# Substitutions in a minibinder against restriction endonuclease subunit M

The target is restriction endonuclease subunit M.

Target sequence: MIKMQELLSFVDLQLKQNQSDVVHDILAFLAGQMIEFNKTKNEEIKGFLKWFEREIGAEIDALTNKTAIKEYHEHSFEHLLDILKKNKNKISIAPSDRKKQELLEKHFAKSMVLLEPLKGKIKATDELIDEIVYKLYGLTDEEIGVVEGKNEGTI

Starting binder sequence: MEEPERAALIREIEILEVLVFLIKFKLGFIRYVKDDVLSEELREKLEELERRMEEFLAEYERREFRTEEDVREFREEFQELLRAYRELMRRA

Modelled complex:
Amino acid sequence: MIKMQELLSFVDLQLKQNQSDVVHDILAFLAGQMIEFNKTKNEEIKGFLKWFEREIGAEIDALTNKTAIKEYHEHSFEHLLDILKKNKNKISIAPSDRKKQELLEKHFAKSMVLLEPLKGKIKATDELIDEIVYKLYGLTDEEIGVVEGKNEGTI
Amino acid sequence: MEEPERAALIREIEILEVLVFLIKFKLGFIRYVKDDVLSEELREKLEELERRMEEFLAEYERREFRTEEDVREFREEFQELLRAYRELMRRA
């Protein structure tokens, strides 16, 4: 992917030359990238959850706190393990078993190694799409700050 | 209110409409490709957000914006939509 600053400078140039159709083509490309990033992220999450159900011998939808399990990628491994301990009577493994914990943690970590860069790419591309749209409509940083409620920081 | 201040209010309302359409556009990146992994909670939040955005756009078309307070109320509603979108993007 081209560096954000270089792409934004190119967009500025195209708009100065009244080439808004080129800018719309760039947005279409970035939209395609977002779809692919989200598709890849979704496939990894689905693959992990399918493997996880098989490993624990239970369907996630039958467990307490199933939402946090489906969102495992937003939490620590310890959080996931705590949920399993609270569901110990519904699953086929002993959550206190050291070997099972090590296997689960290994797969969790491998999933997170794939997901964390995708989250970064999704966030960066989402922000890039925003910046290009701001330029298309001639929005100033001051106007954007007012409407979004940002003052001058990210706090 | 002076004419420059009125023009700024009108422009802000136009900006808010554009940004809600942008959020609607970007929700497609989540809903279309992540439908089968969204938790029931996230799906419900997505549906609520879509409903709120449609209400926002309907208000934009119908409502008169005469004072700074009118615009401020609308801006605050947009900011709530934006926060909801950002949480969905992060969690999904």
């Amino acid at each position: 992917m081209i560096k954000m600053q270089e792409l934004l400078s190119f967009v500025d140039l195209q708009l100065k030359q009244n080439q808004s159709d080129v800018v719309h083509d760039i947005l279409a490309f970035l939209a395609g990238q977002m779809i692919e990033f989200n598709k890849t992220k979704n496939e990894e999450i689905k693959g992990f959850l399918k493997w996880f159900e098989r490993e624990i011998g239970a369907e996630i939808d039958a467990l307490t706190n199933k939402t946090a399990i489906k969102e495992y990628h937003e939490h620590s491994f310890e959080h996931l393990l705590d949920i399993l301990k609270k569901n110990k009577n519904k699953i086929s493994i002993a959550p206190s078993d050291r070997k099972k914990q090590e296997l689960l943690e290994k797969h969790f970590a491998k999933s997170m190694v794939l997901l964390e860069p995708l989250k970064g790419k999704i966030k960066a591309t989402d922000e890039l799409i925003d910046e290009i749209v701001y330029k298309l409509y001639g929005l100033t940083d001051e106007e954007i700050g007012v409407v979004e409620g940002k003052n001058e920081g990210t706090i | 209110m002076e004419e420059p201040e009125r023009a700024a209010l009108i422009r802000e309302i136009e900006i808010l409409e554009v940004l809600v359409f942008l959020i609607k556009f970007k929700l497609g990146f989540i809903r279309y490709v992540k439908d089968d992994v969204l938790s029931e909670e996230l799906r419900e939040k997505l549906e609520e957000l879509e409903r709120r955005m449609e209400e926002f756009l309907a208000e934009y078309e119908r409502r008169e914006f005469r004072t700074e307070e009118d615009v401020r109320e609308f801006r605050e509603e947009f900011q709530e939509l934006l926060r909801a979108y950002r949480e969905l993007m992060r969690r999904a």

All structures and effects described here come from comparing computed predictions, and none is measured.

(1) The first mutant changes the binder's L to F at position 22, F to I at 78 and A to L at 92. L22 in helix 1 rests against target D130 and V133, F78 in helix 3 meets target V147 and E148, and terminal A92 only grazes the target. In short, binding is predicted to be far worse. The mutant cannot be placed reliably on the target, so no single substitution can be blamed, and the starting design remains the running best.

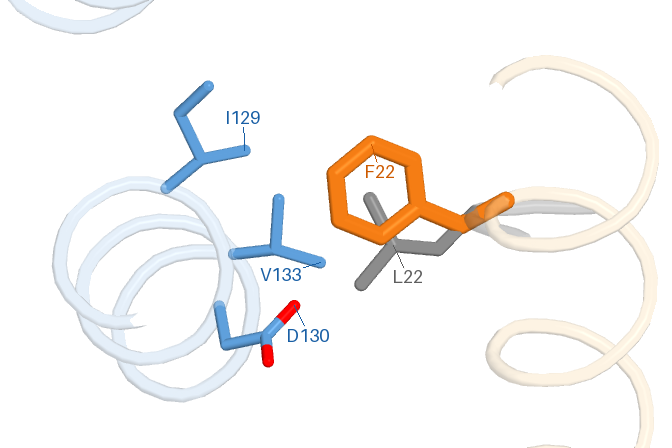
L22F overlaid on the earlier pose near target I129, D130 and V133, with the old side chain gray, the new one orange and target residues blue. These views use one predicted model apiece and draw its polar contacts as dashes; a bond that most other predictions lack is treated as absent in the text.

(2) This mutant changes L to S at position 22, removing the leucine that covers target D130 and V133. The predicted effect on binding is strongly detrimental. S22 touches target Y137 instead, and binder E12 and I15 lose target V147. Serine is probably too small and polar to replace leucine here.

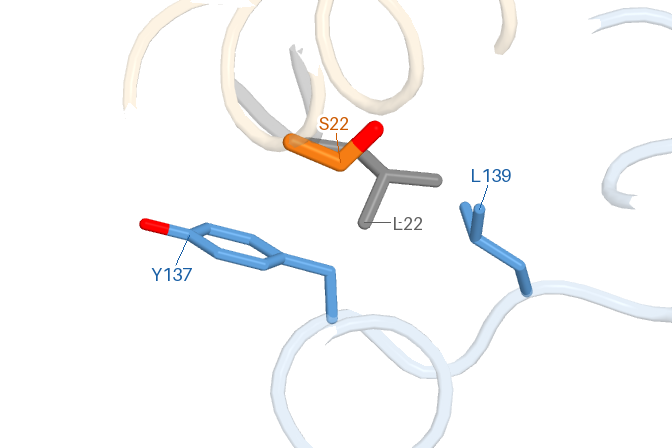
L22S near target Y137 and L139, with the old binder laid onto the new pose.

(3) The substitution is L to I at position 49, a helix 2 site with no consistent target contact. Taken on its own, it is predicted to favor binding, and the mutant becomes the running best. I49 also stays clear of the target, but binder Y32 gains target I35 and K39, while binder K34 no longer lies near the like-charged target K41. The benefit may come indirectly, through how the binder's helices fit together.

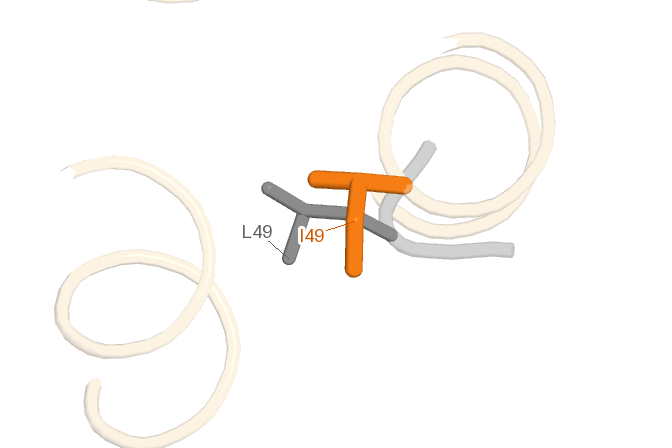
L49I, with no target residue close enough to draw.

(4) Helix 1 receives V to A at position 18, L to A at 19 and V to I at 33. The old residues touch target Y137, V147 and N38, respectively. In the modelled complex, this mutant binds more favorably than the running best and replaces it, so all three substitutions carry forward. A18 reaches target Y137 and L139, A19 only brushes V147, and I33 keeps N38. Binder E17 and F21 gain target Y137, and F21 also gains target L27. Smaller side chains may let the helix settle closer, although no substitution is tested separately.

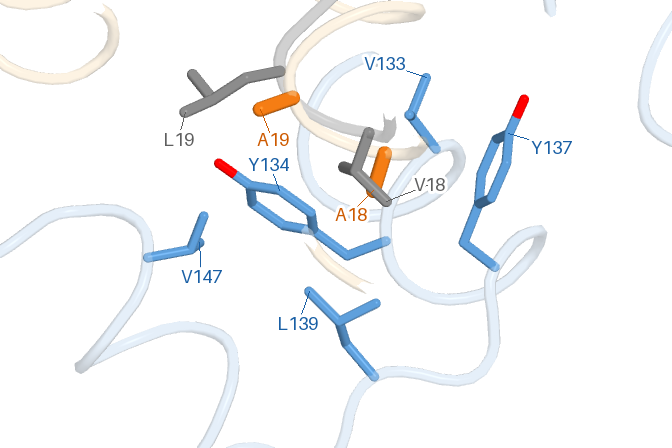
V18A and L19A with target V133, Y134, Y137, L139 and V147.

(5) This mutant changes V to A at position 71, in helix 3, where the valine makes no lasting target contact. The result is notable because predicted binding falls sharply. A71 makes no contact either, but binder I15 loses target V147, and binder L38 loses target I45 and K46. The effect appears indirect, and contacts at position 71 do not explain it.

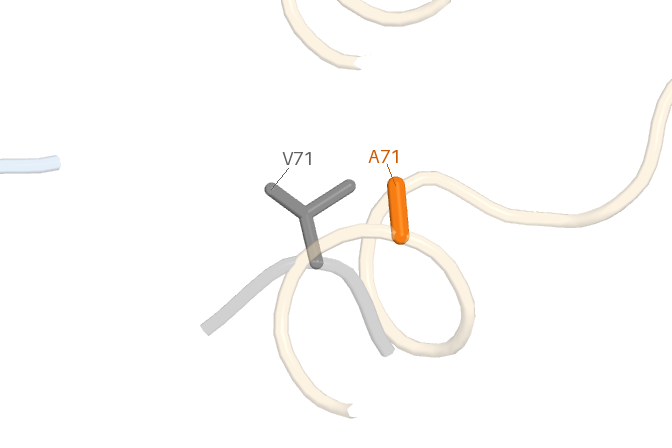
V71A, with no target residue within drawing range.

(6) V to A at position 71 is now combined with R to L at 75 and L to Q at 82, all in helix 3. V71 is away from the target, R75 lies against target V146 and V147, and L82 meets target E148. The short version is likely no change in binding, and the running best stays. L75 keeps both valines, and Q82 hydrogen-bonds to target D130. The cost of alanine at 71 evidently depends on context, though which companion offsets it is unresolved.

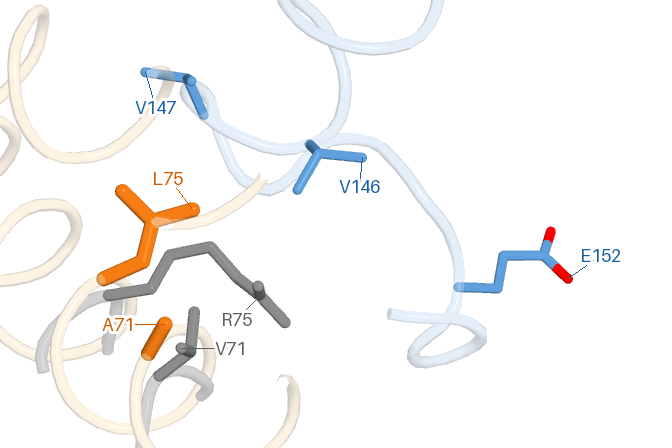
R75L and V71A with target V146, V147 and E152.

(7) The substitution is E to M at position 68, a helix 3 site without a stable target contact. Its computed effect on binding is neutral, and it is not kept. M68 also fails to engage the target, which probably explains why losing the charge matters little.

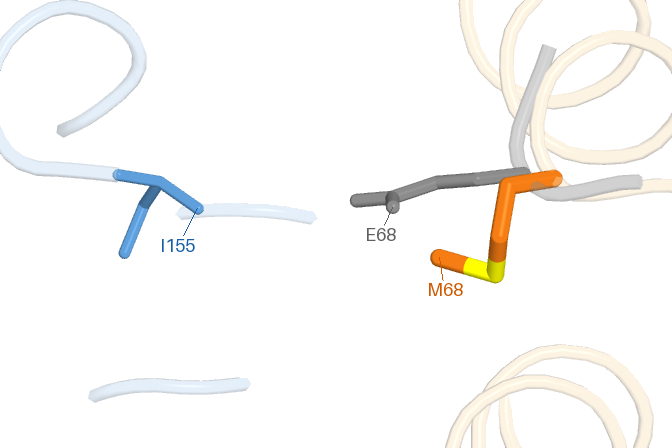
E68M with target I155.

(8) This mutant changes L to R at position 22, where the leucine now touches target D130, V133 and Y134. By itself, the substitution is predicted to disfavor binding strongly. R22 forms a salt bridge with target D130 and a hydrogen bond to Y134, but it loses V133 and the binder shifts. As with serine, polar chemistry seems a poor replacement for leucine's nonpolar fit.

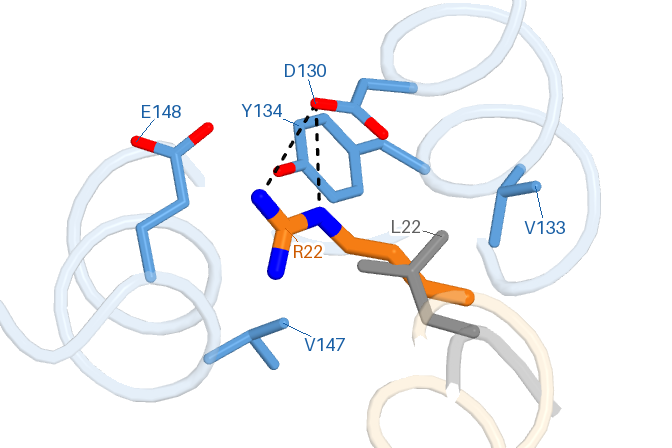
L22R with target D130, V133, Y134, V147 and E148.

(9) R to L at position 75 is tested alone, replacing the arginine that lies against target V146 and V147. In the modelled complex, the mutant binds about as favorably as the running best, which stays. L75 holds no consistent target contact here, suggesting that the arginine's contacts contribute little.

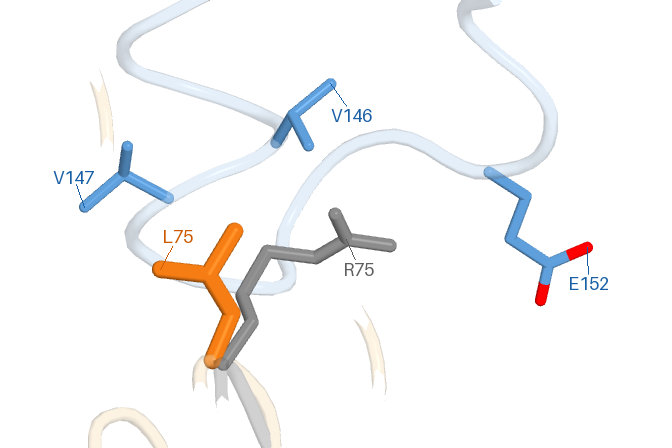
R75L with target V146, V147 and E152.

(10) The substitution is A to I at position 92, the binder's last residue, whose backbone hydrogen-bonds to target K41. It merits attention because it impairs predicted binding. The hydrogen bond disappears, the binder moves, and binder F21 loses target L27. A bulky, branched side chain may prevent the terminus from sitting as before.

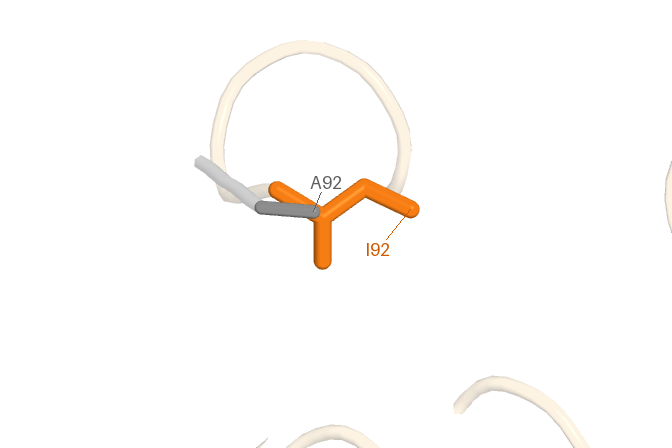
A92I, with the old binder laid onto the new pose and no target residue close enough to draw.

(11) This mutant changes F to I at position 25, in helix 1, where the ring spans target L27, A31 and I129. In brief, binding is likely much worse. I25 retains only I129, and the displaced binder loses contacts with target L139. Isoleucine probably lacks the reach to cover this nonpolar patch.

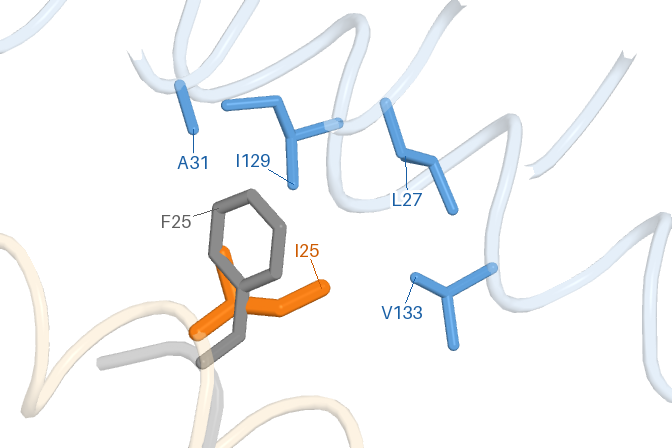
F25I with target L27, A31, I129 and V133.

(12) The substitution is R to H at position 86, in helix 3. The arginine forms salt bridges with target D130 and E148, despite nearby target K150. The predicted effect on binding is severely detrimental. No dependable placement emerges, but histidine, shorter and mostly uncharged, is unlikely to bridge both acids.

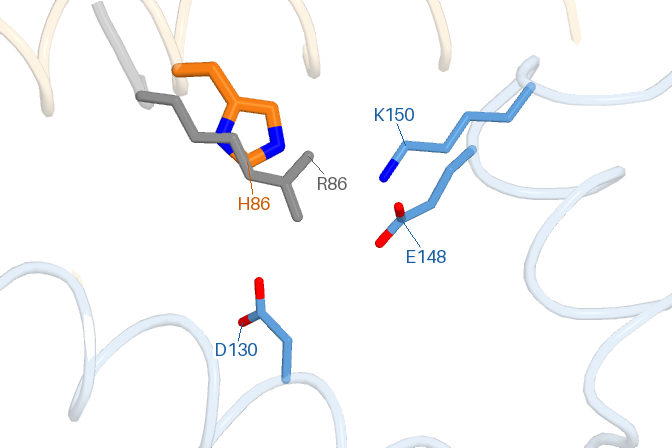
R86H overlaid on the earlier pose, with target D130, E148 and K150.

(13) This mutant combines L to R at position 22, L to M at 38 and R to K at 86. L22 touches target D130, V133 and Y134, loop residue L38 meets target I45 and K46, and R86 pairs with target D130 and E148. Taken together, the substitutions are predicted to disfavor binding heavily. The binder shifts, R22 again pairs with target D130, M38 leaves the target, and K86 merely skims target G149. Arginine at 22 is costly even alone, so the share of the others is unknown.

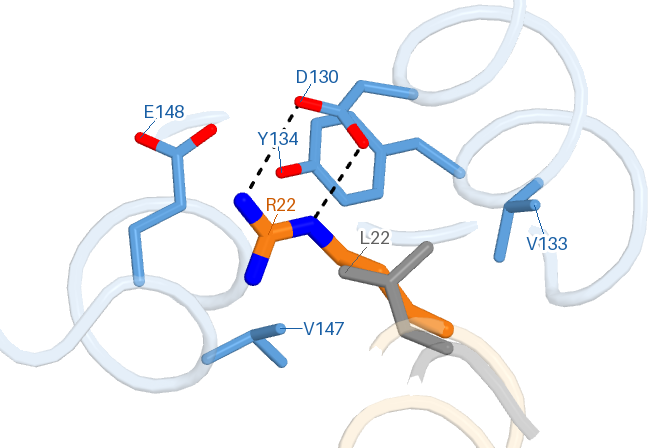
L22R with target D130, V133, Y134, V147 and E148.

(14) The substitutions are A to W at position 18, F to T at 29 and R to K at 90. A18 sits against target Y137 and L139, F29 against target M34 and I35, and R90 forms a salt bridge with target E74. In the model, the mutant binds far less favorably than the running best, and its position on the target is uncertain. Crowding by tryptophan and lost nonpolar surface at 29 are plausible causes, but neither is isolated.

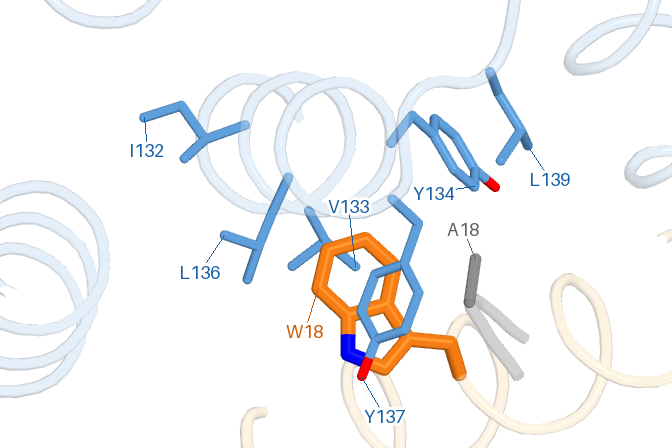
A18W overlaid on the earlier pose, with target I132, V133, Y134, L136, Y137 and L139.

(15) This mutant changes R to M at position 11, E to V at 17 and F to I at 78. R11 in helix 1 pairs with target E143 and hydrogen-bonds to the backbone of target G138, E17 touches target Y137, and F78 touches target V147. The combination is of interest because it greatly impairs predicted binding. No reliable complex is obtained. Methionine cannot reproduce the arginine's polar bonds, but the other substitutions may also contribute.

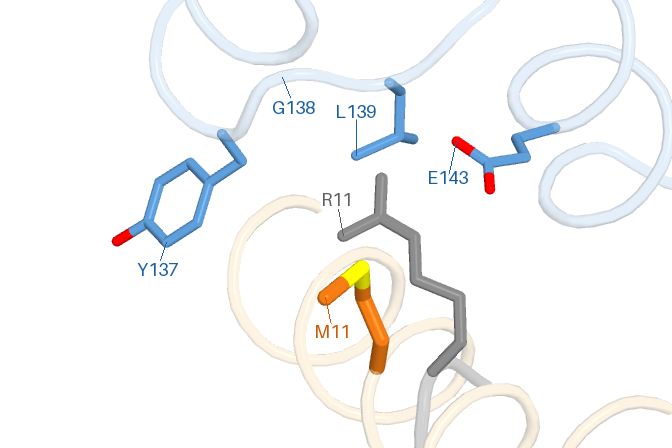
R11M overlaid on the earlier pose, with target Y137, G138, L139 and E143.

(16) F to I at position 25 is combined with D to P at 36 and F to W at 56. F25 covers target L27, A31 and I129, D36 at the end of helix 1 lightly touches target N42, and F56 in helix 2 has no regular target contact. The short version is likely far worse binding. The binder shifts, I25 again keeps only target I129, and neither P36 nor W56 engages the target. The substitution at 25 could account for the loss by itself.

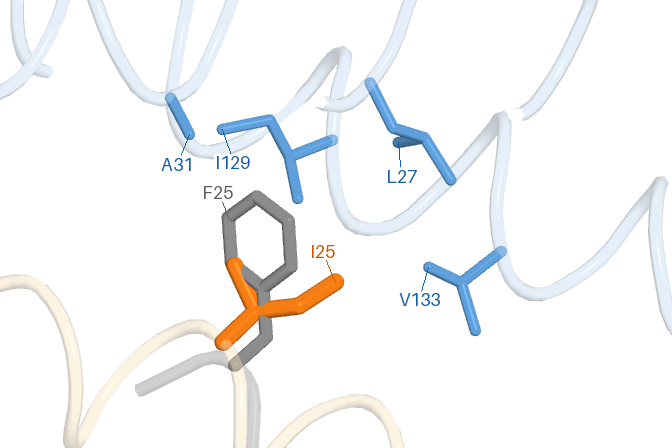
F25I with target L27, A31, I129 and V133.

(17) The substitution is R to Q at position 91, near the end of helix 3, where the arginine forms a salt bridge with target E71. The computed effect on binding is highly detrimental. Q91 loses that contact, the binder moves, and distant binder I15 loses target L139 and V147. The charge pair probably helps hold the whole binder in register.

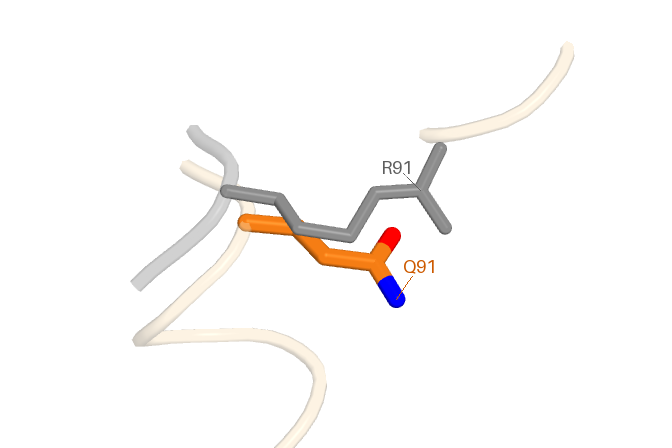
R91Q, with the old binder laid onto the new pose and no target residue near enough to draw.

(18) This mutant changes Y to F at position 32, in helix 1, where the ring rests on target I35. On its own, the substitution appears binding-neutral in the prediction, and it is not kept. F32 preserves the contact, so the hydroxyl seems dispensable.

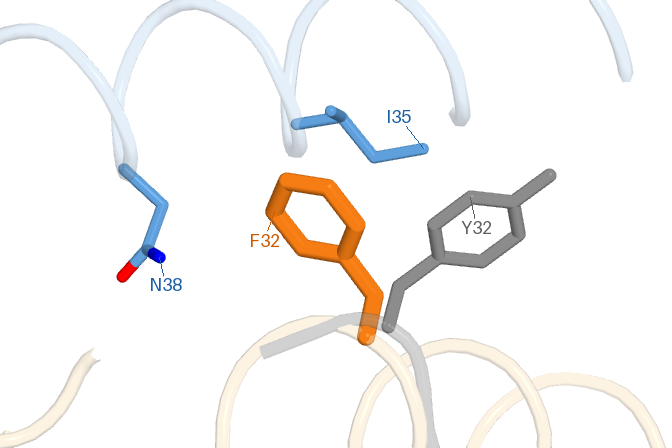
Y32F with target I35 and N38.

The best design overall is mutant 4, which carries L to I at position 49, V to A at 18, L to A at 19 and V to I at 33. Its complex is modelled with confidence, and it is predicted to bind far better than the starting design.

Final binder sequence: MEEPERAALIREIEILEAAVFLIKFKLGFIRYIKDDVLSEELREKLEEIERRMEEFLAEYERREFRTEEDVREFREEFQELLRAYRELMRRA

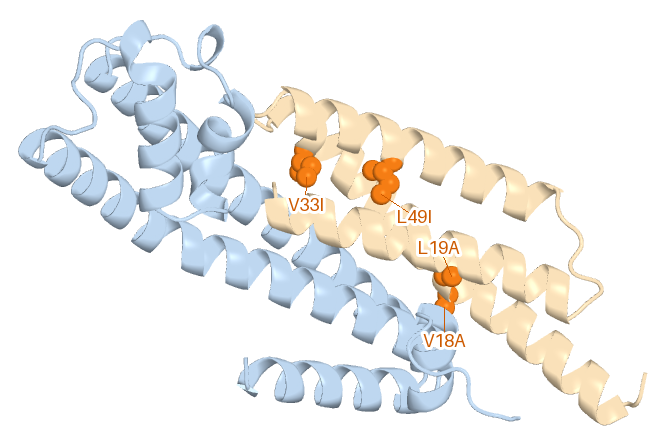
The final complex, with the target pale blue, the binder pale orange and side chains that differ from the start as orange spheres.

The predictions favor a largely nonpolar face on binder helix 1, supported by charge pairs from helix 3. Position 22 suits leucine against target D130, V133 and Y134, and position 25 suits phenylalanine across target L27, A31 and I129. Binder I15, F21 and F29 extend this face, and contact between I15 and target V147 is often lost in poorer mutants. Alanines at 18 and 19 with isoleucine at 33 are favored as a set, and isoleucine at 49 helps from outside the interface.

Arginine is favored at binder position 86, facing target D130 and E148, and at 91, facing target E71. Binder R11, K26 and R90 make further salt bridges, although none is tested alone. Positions 32, 68 and 75 tolerate the substitutions tried. The predictions argue against serine or arginine at 22, losing the ring at 25, removing the charge at 86 or 91, isoleucine at 92, and alanine at 71 on its own.